# A nanobody against the helical face of a bacterial TIR domain

A tryptophan lay at the centre of this site on a bacterial TIR domain-containing protein, between the nonpolar side chains of a helix and a pair of loops. Nothing here was tested at the bench: the structures and all effects on binding were computed.

Target sequence: MARAQVFISYSGHDAFEANLLQYAIETMLAAEGVTAWAYQRDQARSEKDIAAALKQNVRESIATIFLVSPATLEGGAAQWMELAYADAFEVKTFILLHHLEYRELRAREHGVPPLLIASQCNAALEWKNIVGDIRSLVRGVHHP

Starting nanobody: EVQLVESGGGLVQAGGSLRLSCVASGITISDFPMAWYRQPPGNERDWVATIVDDKTRYADSVKGRFTVSRDNAKNTLYLQMNSLEPEDTATYYCWDFFSGIWGQGTLVTVSS

Predicted structure:
Amino acid sequence: MARAQVFISYSGHDAFEANLLQYAIETMLAAEGVTAWAYQRDQARSEKDIAAALKQNVRESIATIFLVSPATLEGGAAQWMELAYADAFEVKTFILLHHLEYRELRAREHGVPPLLIASQCNAALEWKNIVGDIRSLVRGVHHP
Amino acid sequence: EVQLVESGGGLVQAGGSLRLSCVASGITISDFPMAWYRQPPGNERDWVATIVDDKTRYADSVKGRFTVSRDNAKNTLYLQMNSLEPEDTATYYCWDFFSGIWGQGTLVTVSS
Repeated sequence: MARAQVFISYSGHDAFEANLLQYAIETMLAAEGVTAWAYQRDQARSEKDIAAALKQNVRESIATIFLVSPATLEGGAAQWMELAYADAFEVKTFILLHHLEYRELRAREHGVPPLLIASQCNAALEWKNIVGDIRSLVRGVHHP
Repeated sequence: EVQLVESGGGLVQAGGSLRLSCVASGITISDFPMAWYRQPPGNERDWVATIVDDKTRYADSVKGRFTVSRDNAKNTLYLQMNSLEPEDTATYYCWDFFSGIWGQGTLVTVSS
């Protein structure tokens, strides 16, 4: 069963941006009881099977946010796996572009998963639209 | 070009107070989440506080002692630091969600 958890997928080069996004989501959606899970803050040091833990955290989430940047395009293999998990588990996926425009993403015919190209992307300034959509999703799952 | 310029650091005795400023240009700070981070000597940068619209959140180690605020007309973020402890010694940085650029920071040294 999905929880009121949001999974944040990011390149290690974007760790500070992801950390700030994590706290921003939790701040904006505190009243709805939403938490955001991000590897750097939340992955237990004692965990021995990191891949299984990541897969389970995606599965348990009500939504995922994929922070996609130039660093993602150059070395985002882990993010691609997490995107595939979210798709397979039918977990709602939001794409948030960071220092990258959609036309730049679309212009890349190779090395970018077709699933990402087909996804509706959000520009940096539209990040609050993602918050609004998550709020609606949580309220549709949970009763007051 | 986005720039974030931190100032207001200095040497202060334990129990004292300082107010840090972060003047932004090239972005409108009210459009984005903003945060303060700090880097203690020999350590990694740690999150201190976040402000999103009028909502704030603080690391447990500073809660009740530090207050983040902003003046949108001056495009400036503030960190009021009270009851300072030697463990608060660090270089302090402001950060916006999308800039990708760290400034030089402002050094706070708390002596016992």

Residues are numbered sequentially along each chain, not by an antibody scheme. The target's tryptophan, Trp127, adjoined a helical stretch from Phe16 to Met28 and loops bearing His99, Ala124 and Leu125. Each step edited the working design, the best nanobody so far, and was compared with it.

## Around target Leu20

The edit Ala35→Leu underperformed the starting nanobody in silico. In CDR1, the alanine's methyl group had rested against target Leu20, whereas the leucine variant could not be placed reliably. The larger side chain probably lacked room.

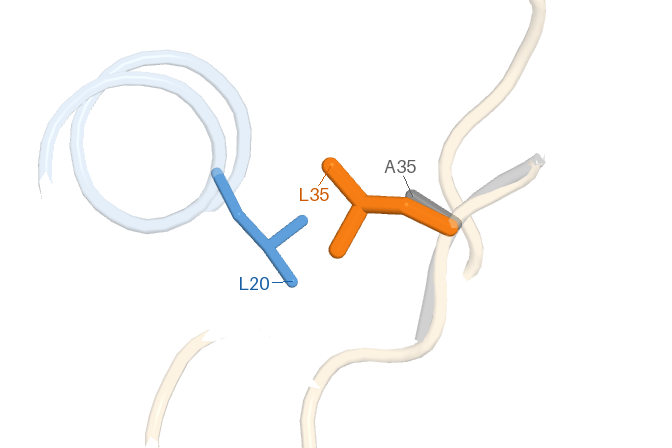
Ala35→Leu near target Leu20, overlaid on the earlier pose, with the old side chain gray, the new one orange and the target blue. Only one of the repeated predictions is pictured each time, with dashes for its possible hydrogen bonds; the discussion ignores those that don't recur across predictions.

Ala35→Pro also underperformed, again leaving the binding geometry uncertain. Proline is compact but removes a backbone hydrogen-bond donor, so it may have distorted the segment facing target Leu20. Alanine stayed.

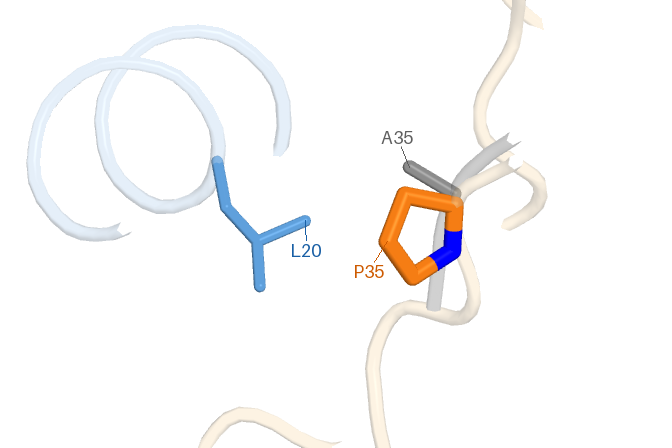
Ala35→Pro beside target Leu20.

In CDR3, Asp96→Val underperformed and was dropped. The aspartate had only grazed target Leu20, and valine made no lasting contact, yet the nanobody shifted. Binder Asp31 exchanged its contacts with target Leu125 and Trp127 for a salt bridge to Lys128, and binder Pro33 left target Leu20. Asp96 may have mattered indirectly, by shaping its loop.

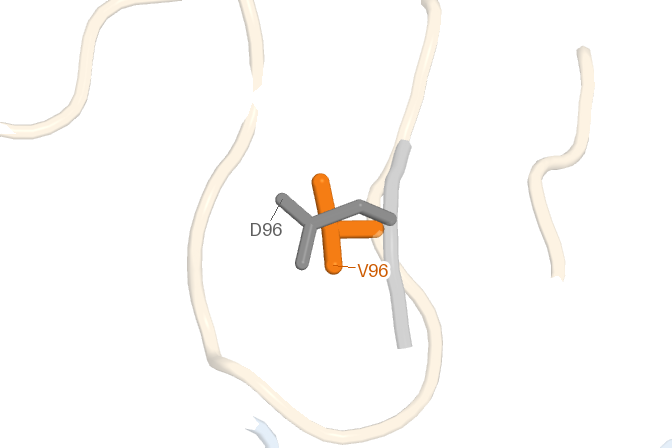
Asp96→Val, with the earlier binder overlaid on the new pose.

## The loop at target His99

Phe98→Thr, also in CDR3, performed on a par with the working design and was not kept. The ring's packing against target His98 and Ala124 disappeared, but the backbone hydrogen bond to His99 survived. Binder Phe97 picked up Ala124, perhaps compensating.

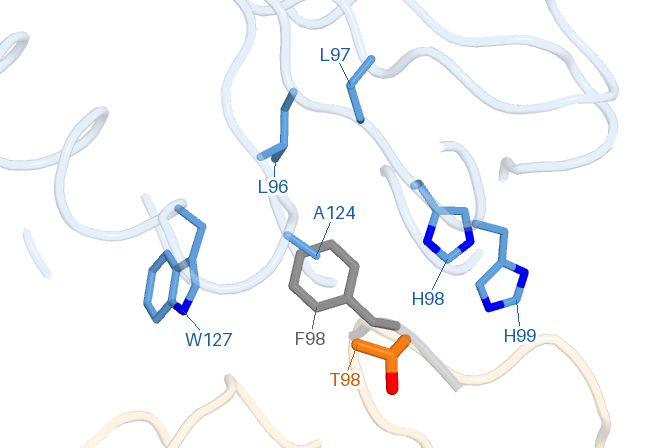
Phe98→Thr among target His98, His99 and Ala124.

Pairing Phe98→Leu with Ser99→Ala likewise made no clear difference in silico, and neither was retained. Leucine kept the backbone bond, Phe97 again took over target Ala124, and binder Ala99 merely brushed target Glu17 and His99. A main-chain bond can outlast changes of side chain, which may explain this tolerance.

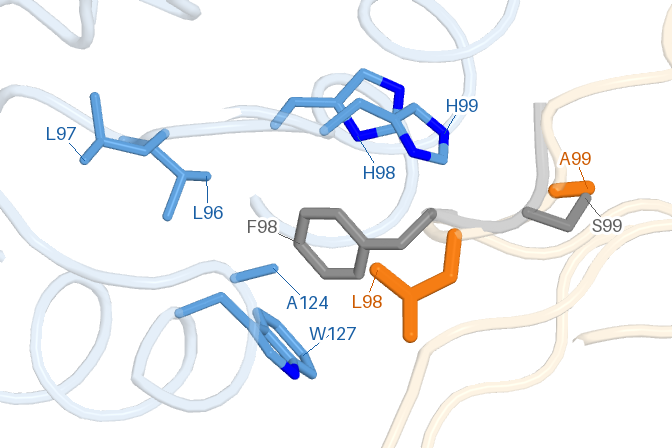
Phe98→Leu and Ser99→Ala near target His98, His99 and Ala124.

## The patch at target Ala24 and Trp127

With Val52→Leu, the nanobody underperformed by a wide margin. This CDR2 valine had nestled among target Ala24, Met28 and Trp127, and no dependable pose emerged with leucine. Both are nonpolar, so the likely problem was length or branching.

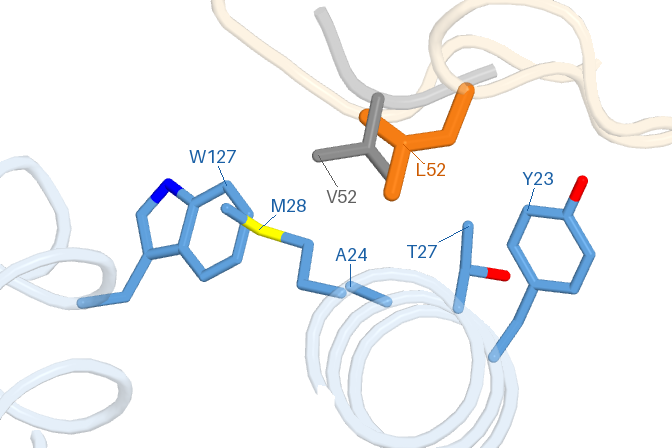
Val52→Leu facing target Ala24, Met28 and Trp127.

The next step, Pro33→Leu in CDR1, outperformed the working design in silico and was carried forward. Leucine touched the same target residues as proline (Leu20, Ala24 and Trp127), plausibly filling the space between them more fully. Binder Arg57, Trp95 and Phe98 gained packing against target Thr27, Leu20 and Leu125, respectively, while binder Asp31 lost its contacts with Leu125 and Trp127.

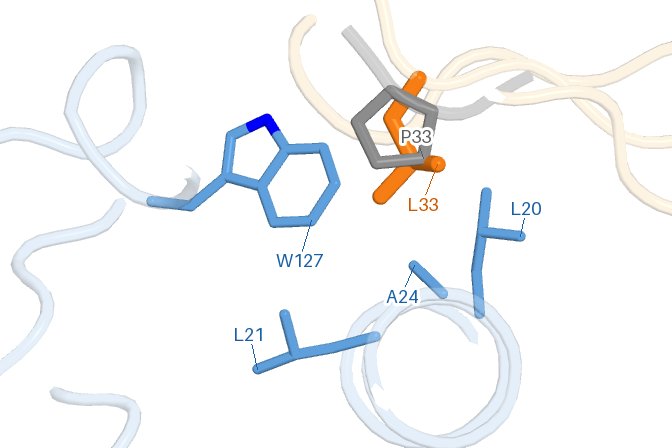
Pro33→Leu against target Leu20, Ala24 and Trp127.

Next door, Phe32→Tyr came out level with the new working design and was set aside. Phenylalanine had no persistent target contact in this background, and tyrosine only skimmed target Leu125, apparently leaving its hydroxyl little to do.

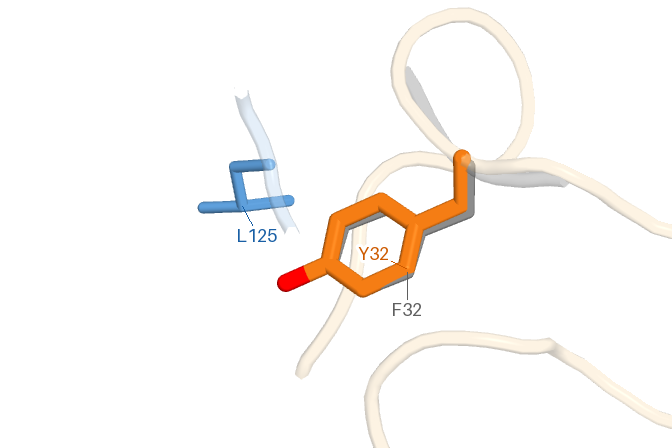
Phe32→Tyr near target Leu125.

## CDR2 and its neighbours along the helix

Arg57→Lys also roughly matched the working design, so arginine remained. Lysine gave up the salt bridge to target Glu26 and the contact with Thr27, lying instead against Tyr23 and Glu26. Arginine had also been close to the positive target Arg41, so relief of that repulsion may have offset the loss.

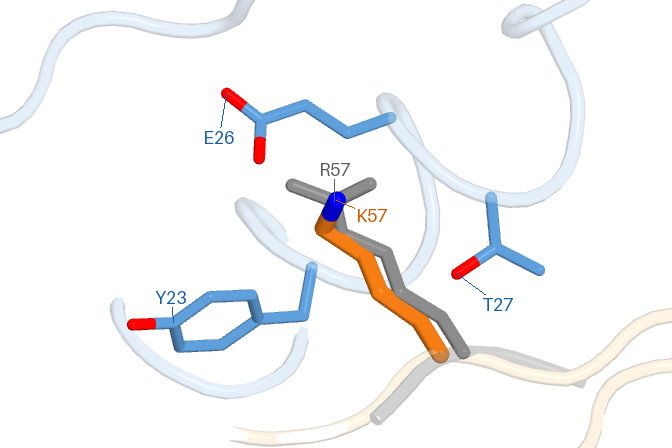
Arg57→Lys beside target Tyr23, Glu26 and Thr27.

Together, Leu33→Gln and Thr50→Arg underperformed severely, yielding no trustworthy pose. Glutamine put a polar amide where leucine had met the nonpolar patch, and arginine put a long, charged chain where threonine had lightly touched target Leu20 and Tyr23. Either could have been responsible.

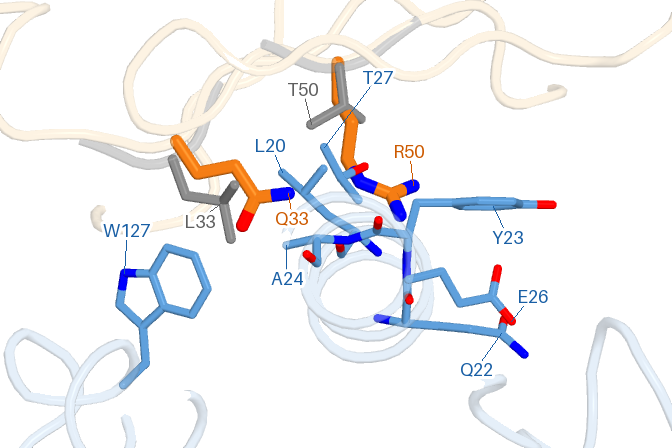
Leu33→Gln and Thr50→Arg overlaid on the earlier pose, near target Leu20, Tyr23, Ala24 and Trp127.

Asp53→Arg with Phe98→Asn also greatly underperformed, and the complex could not be modelled with confidence. Binder Asp53 had formed a salt bridge with target Lys128, which arginine would be expected to repel. Asparagine removed a ring that by then lay against target Ala124, Leu125 and Trp127. The two effects could not be separated.

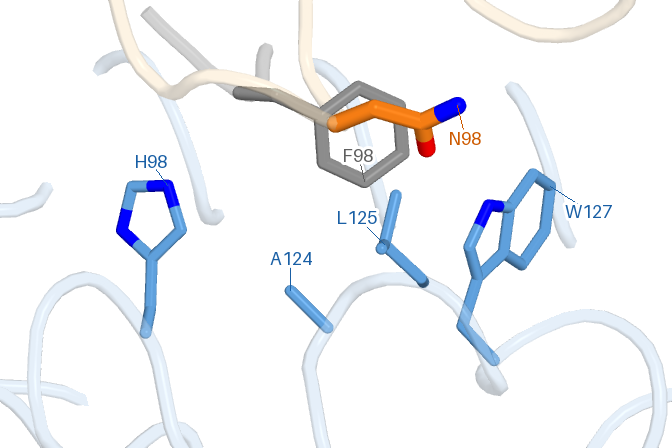
Phe98→Asn near target Ala124, Leu125 and Trp127.

Combining Phe32→Tyr with Lys55→Leu outperformed the working design in silico, and both edits were adopted. Tyr32 held no stable contact, while position 55 in CDR2 moved from target Met28 to Thr27. Because the tyrosine alone had been neutral, leucine was the likelier contributor, perhaps by fitting the threonine's methyl group.

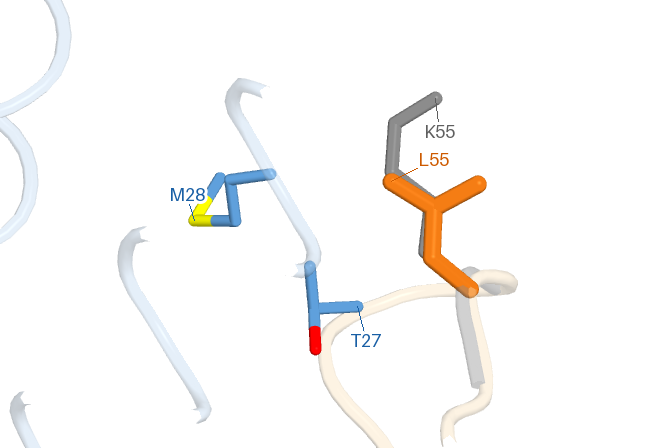
Lys55→Leu beside target Thr27 and Met28.

Leu55→Ala then underperformed and was discarded. Alanine scarcely reached target Thr27, suggesting that this position needed a longer side chain to meet the helix.

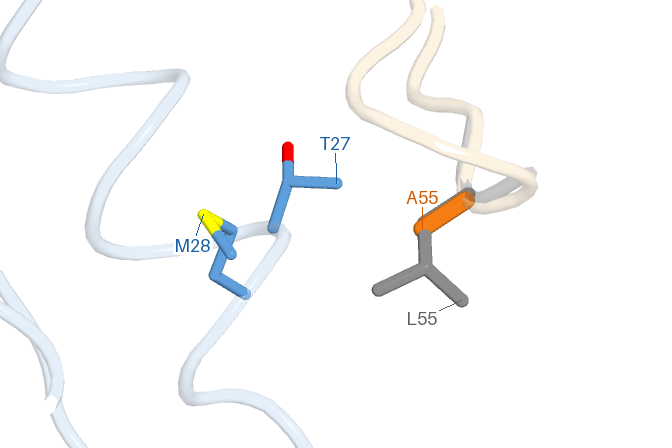
Leu55→Ala beside target Thr27 and Met28.

## Across the helix and the adjoining loops

The pair Leu33→Pro and Phe98→Gln underperformed in silico. Proline kept leucine's partners, and binder Asp31 regained its original contacts. Glutamine held the backbone bond to target His99 but lost the packing on Ala124, Leu125 and Trp127. The result agreed with the earlier preference for Leu33, although glutamine may have added to the cost.

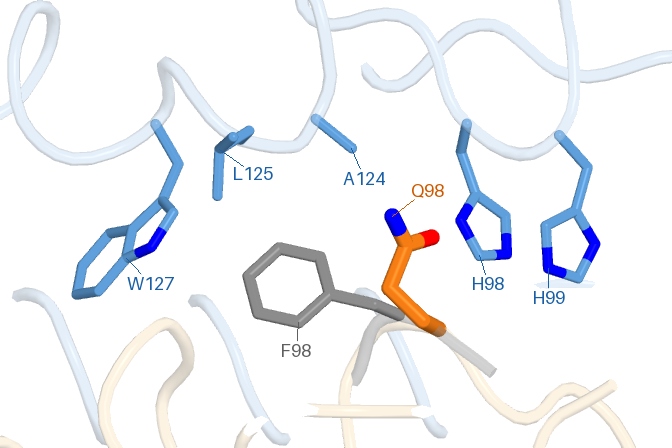
Phe98→Gln among target His99, Ala124, Leu125 and Trp127.

A step joining Asp53→Trp to Trp95→Tyr underperformed heavily, with no convincing placement on the target. One edit removed the charge paired with target Lys128. The other shrank a CDR3 ring that had covered target Phe16, Glu17 and Leu20. Both were plausible causes.

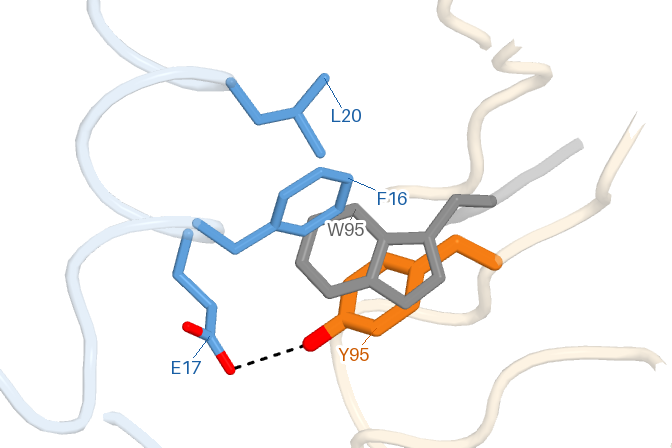
Trp95→Tyr against target Phe16, Glu17 and Leu20.

Leu55→Lys with Phe98→Tyr outperformed the working design and replaced it. Lysine returned to target Met28. Tyrosine kept the backbone bond to target His99 and packed against His99 and Leu125, while binder Phe97 took up Ala124. Only Tyr98 distinguished this nanobody from the earlier, neutral Phe32→Tyr variant, which pointed to it as the source of the gain. Its polar-tipped ring may have suited the neighbouring histidine.

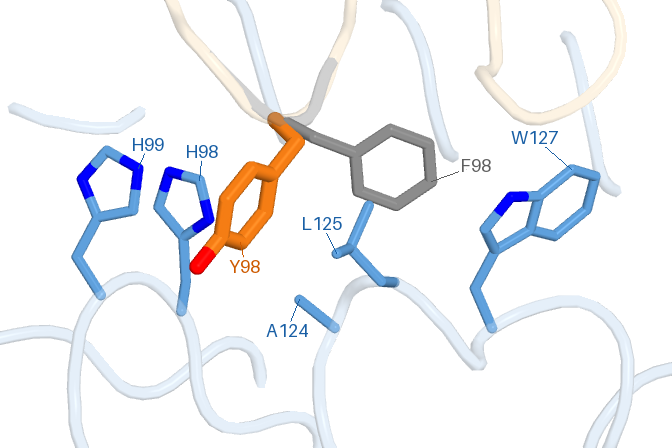
Phe98→Tyr near target His99, Ala124 and Leu125.

With Leu33→Phe and Tyr98→Trp, the design underperformed sharply and had no reliable pose. Both edits enlarged side chains already in contact, one at the target's Trp127 patch and one at His99 and Leu125, so crowding at either was possible.

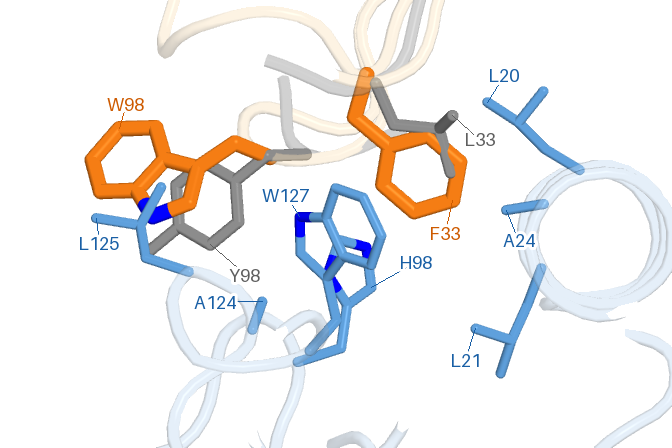
Leu33→Phe and Tyr98→Trp near target Leu20, Ala24, Leu125 and Trp127.

Asp53→Trp with Lys55→Leu greatly underperformed in silico. The old residues had met target Lys128 and Met28, and the variant's position was unresolved. Since Leu55 had been accepted earlier, suspicion fell on the bulky tryptophan and the lost salt bridge.

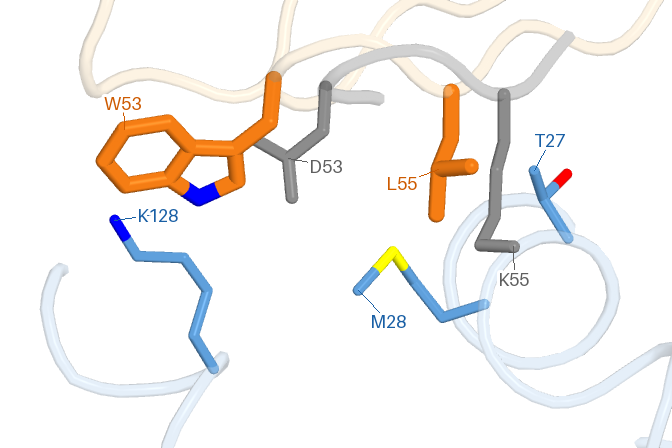
Lys55→Leu and Asp53→Trp near target Thr27, Met28 and Lys128.

## The whole interface

The best design carried Phe32→Tyr, Pro33→Leu and Phe98→Tyr. It far outperformed the starting nanobody in silico, and its interface was predicted with confidence.

Final sequence: EVQLVESGGGLVQAGGSLRLSCVASGITISDYLMAWYRQPPGNERDWVATIVDDKTRYADSVKGRFTVSRDNAKNTLYLQMNSLEPEDTATYYCWDFYSGIWGQGTLVTVSS

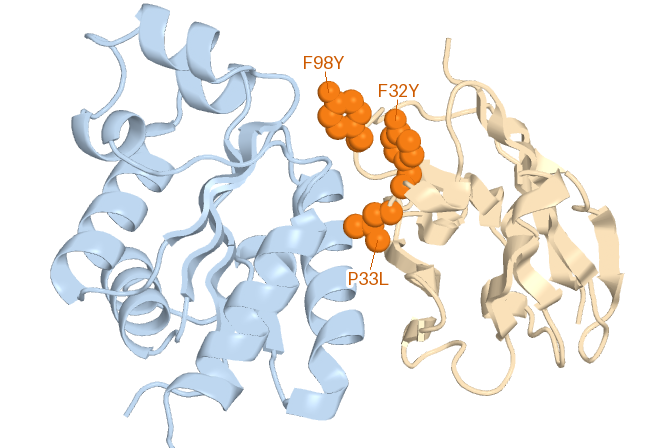
The final complex, with the target pale blue, the binder pale orange and the side chains that differ from the start as orange spheres.

The predictions favored a binder with closely sized nonpolar side chains over target Leu20, Ala24, Met28 and Trp127: leucine at 33, alanine at 35 and valine at 52. Binder Tyr37, Arg45, Trp95 and Trp102 surrounded target Phe16, and binder Trp47 met Tyr23, although none was tested alone. At binder position 98, several side chains preserved the backbone bond to target His99, with tyrosine preferred. Along CDR2, the favored designs kept an acid at 53 opposite target Lys128 and a long side chain, leucine or lysine, at 55, while 57 accepted arginine or lysine.

The predictions disfavored leucine at 35 or 52, proline at 35, alanine at 55 and valine at 96. Less certainly, because they were tried only in pairs, they also argued against a polar or aromatic residue at 33, arginine at 50, tyrosine at 95, tryptophan at 98, and a positive or bulky replacement for Asp53.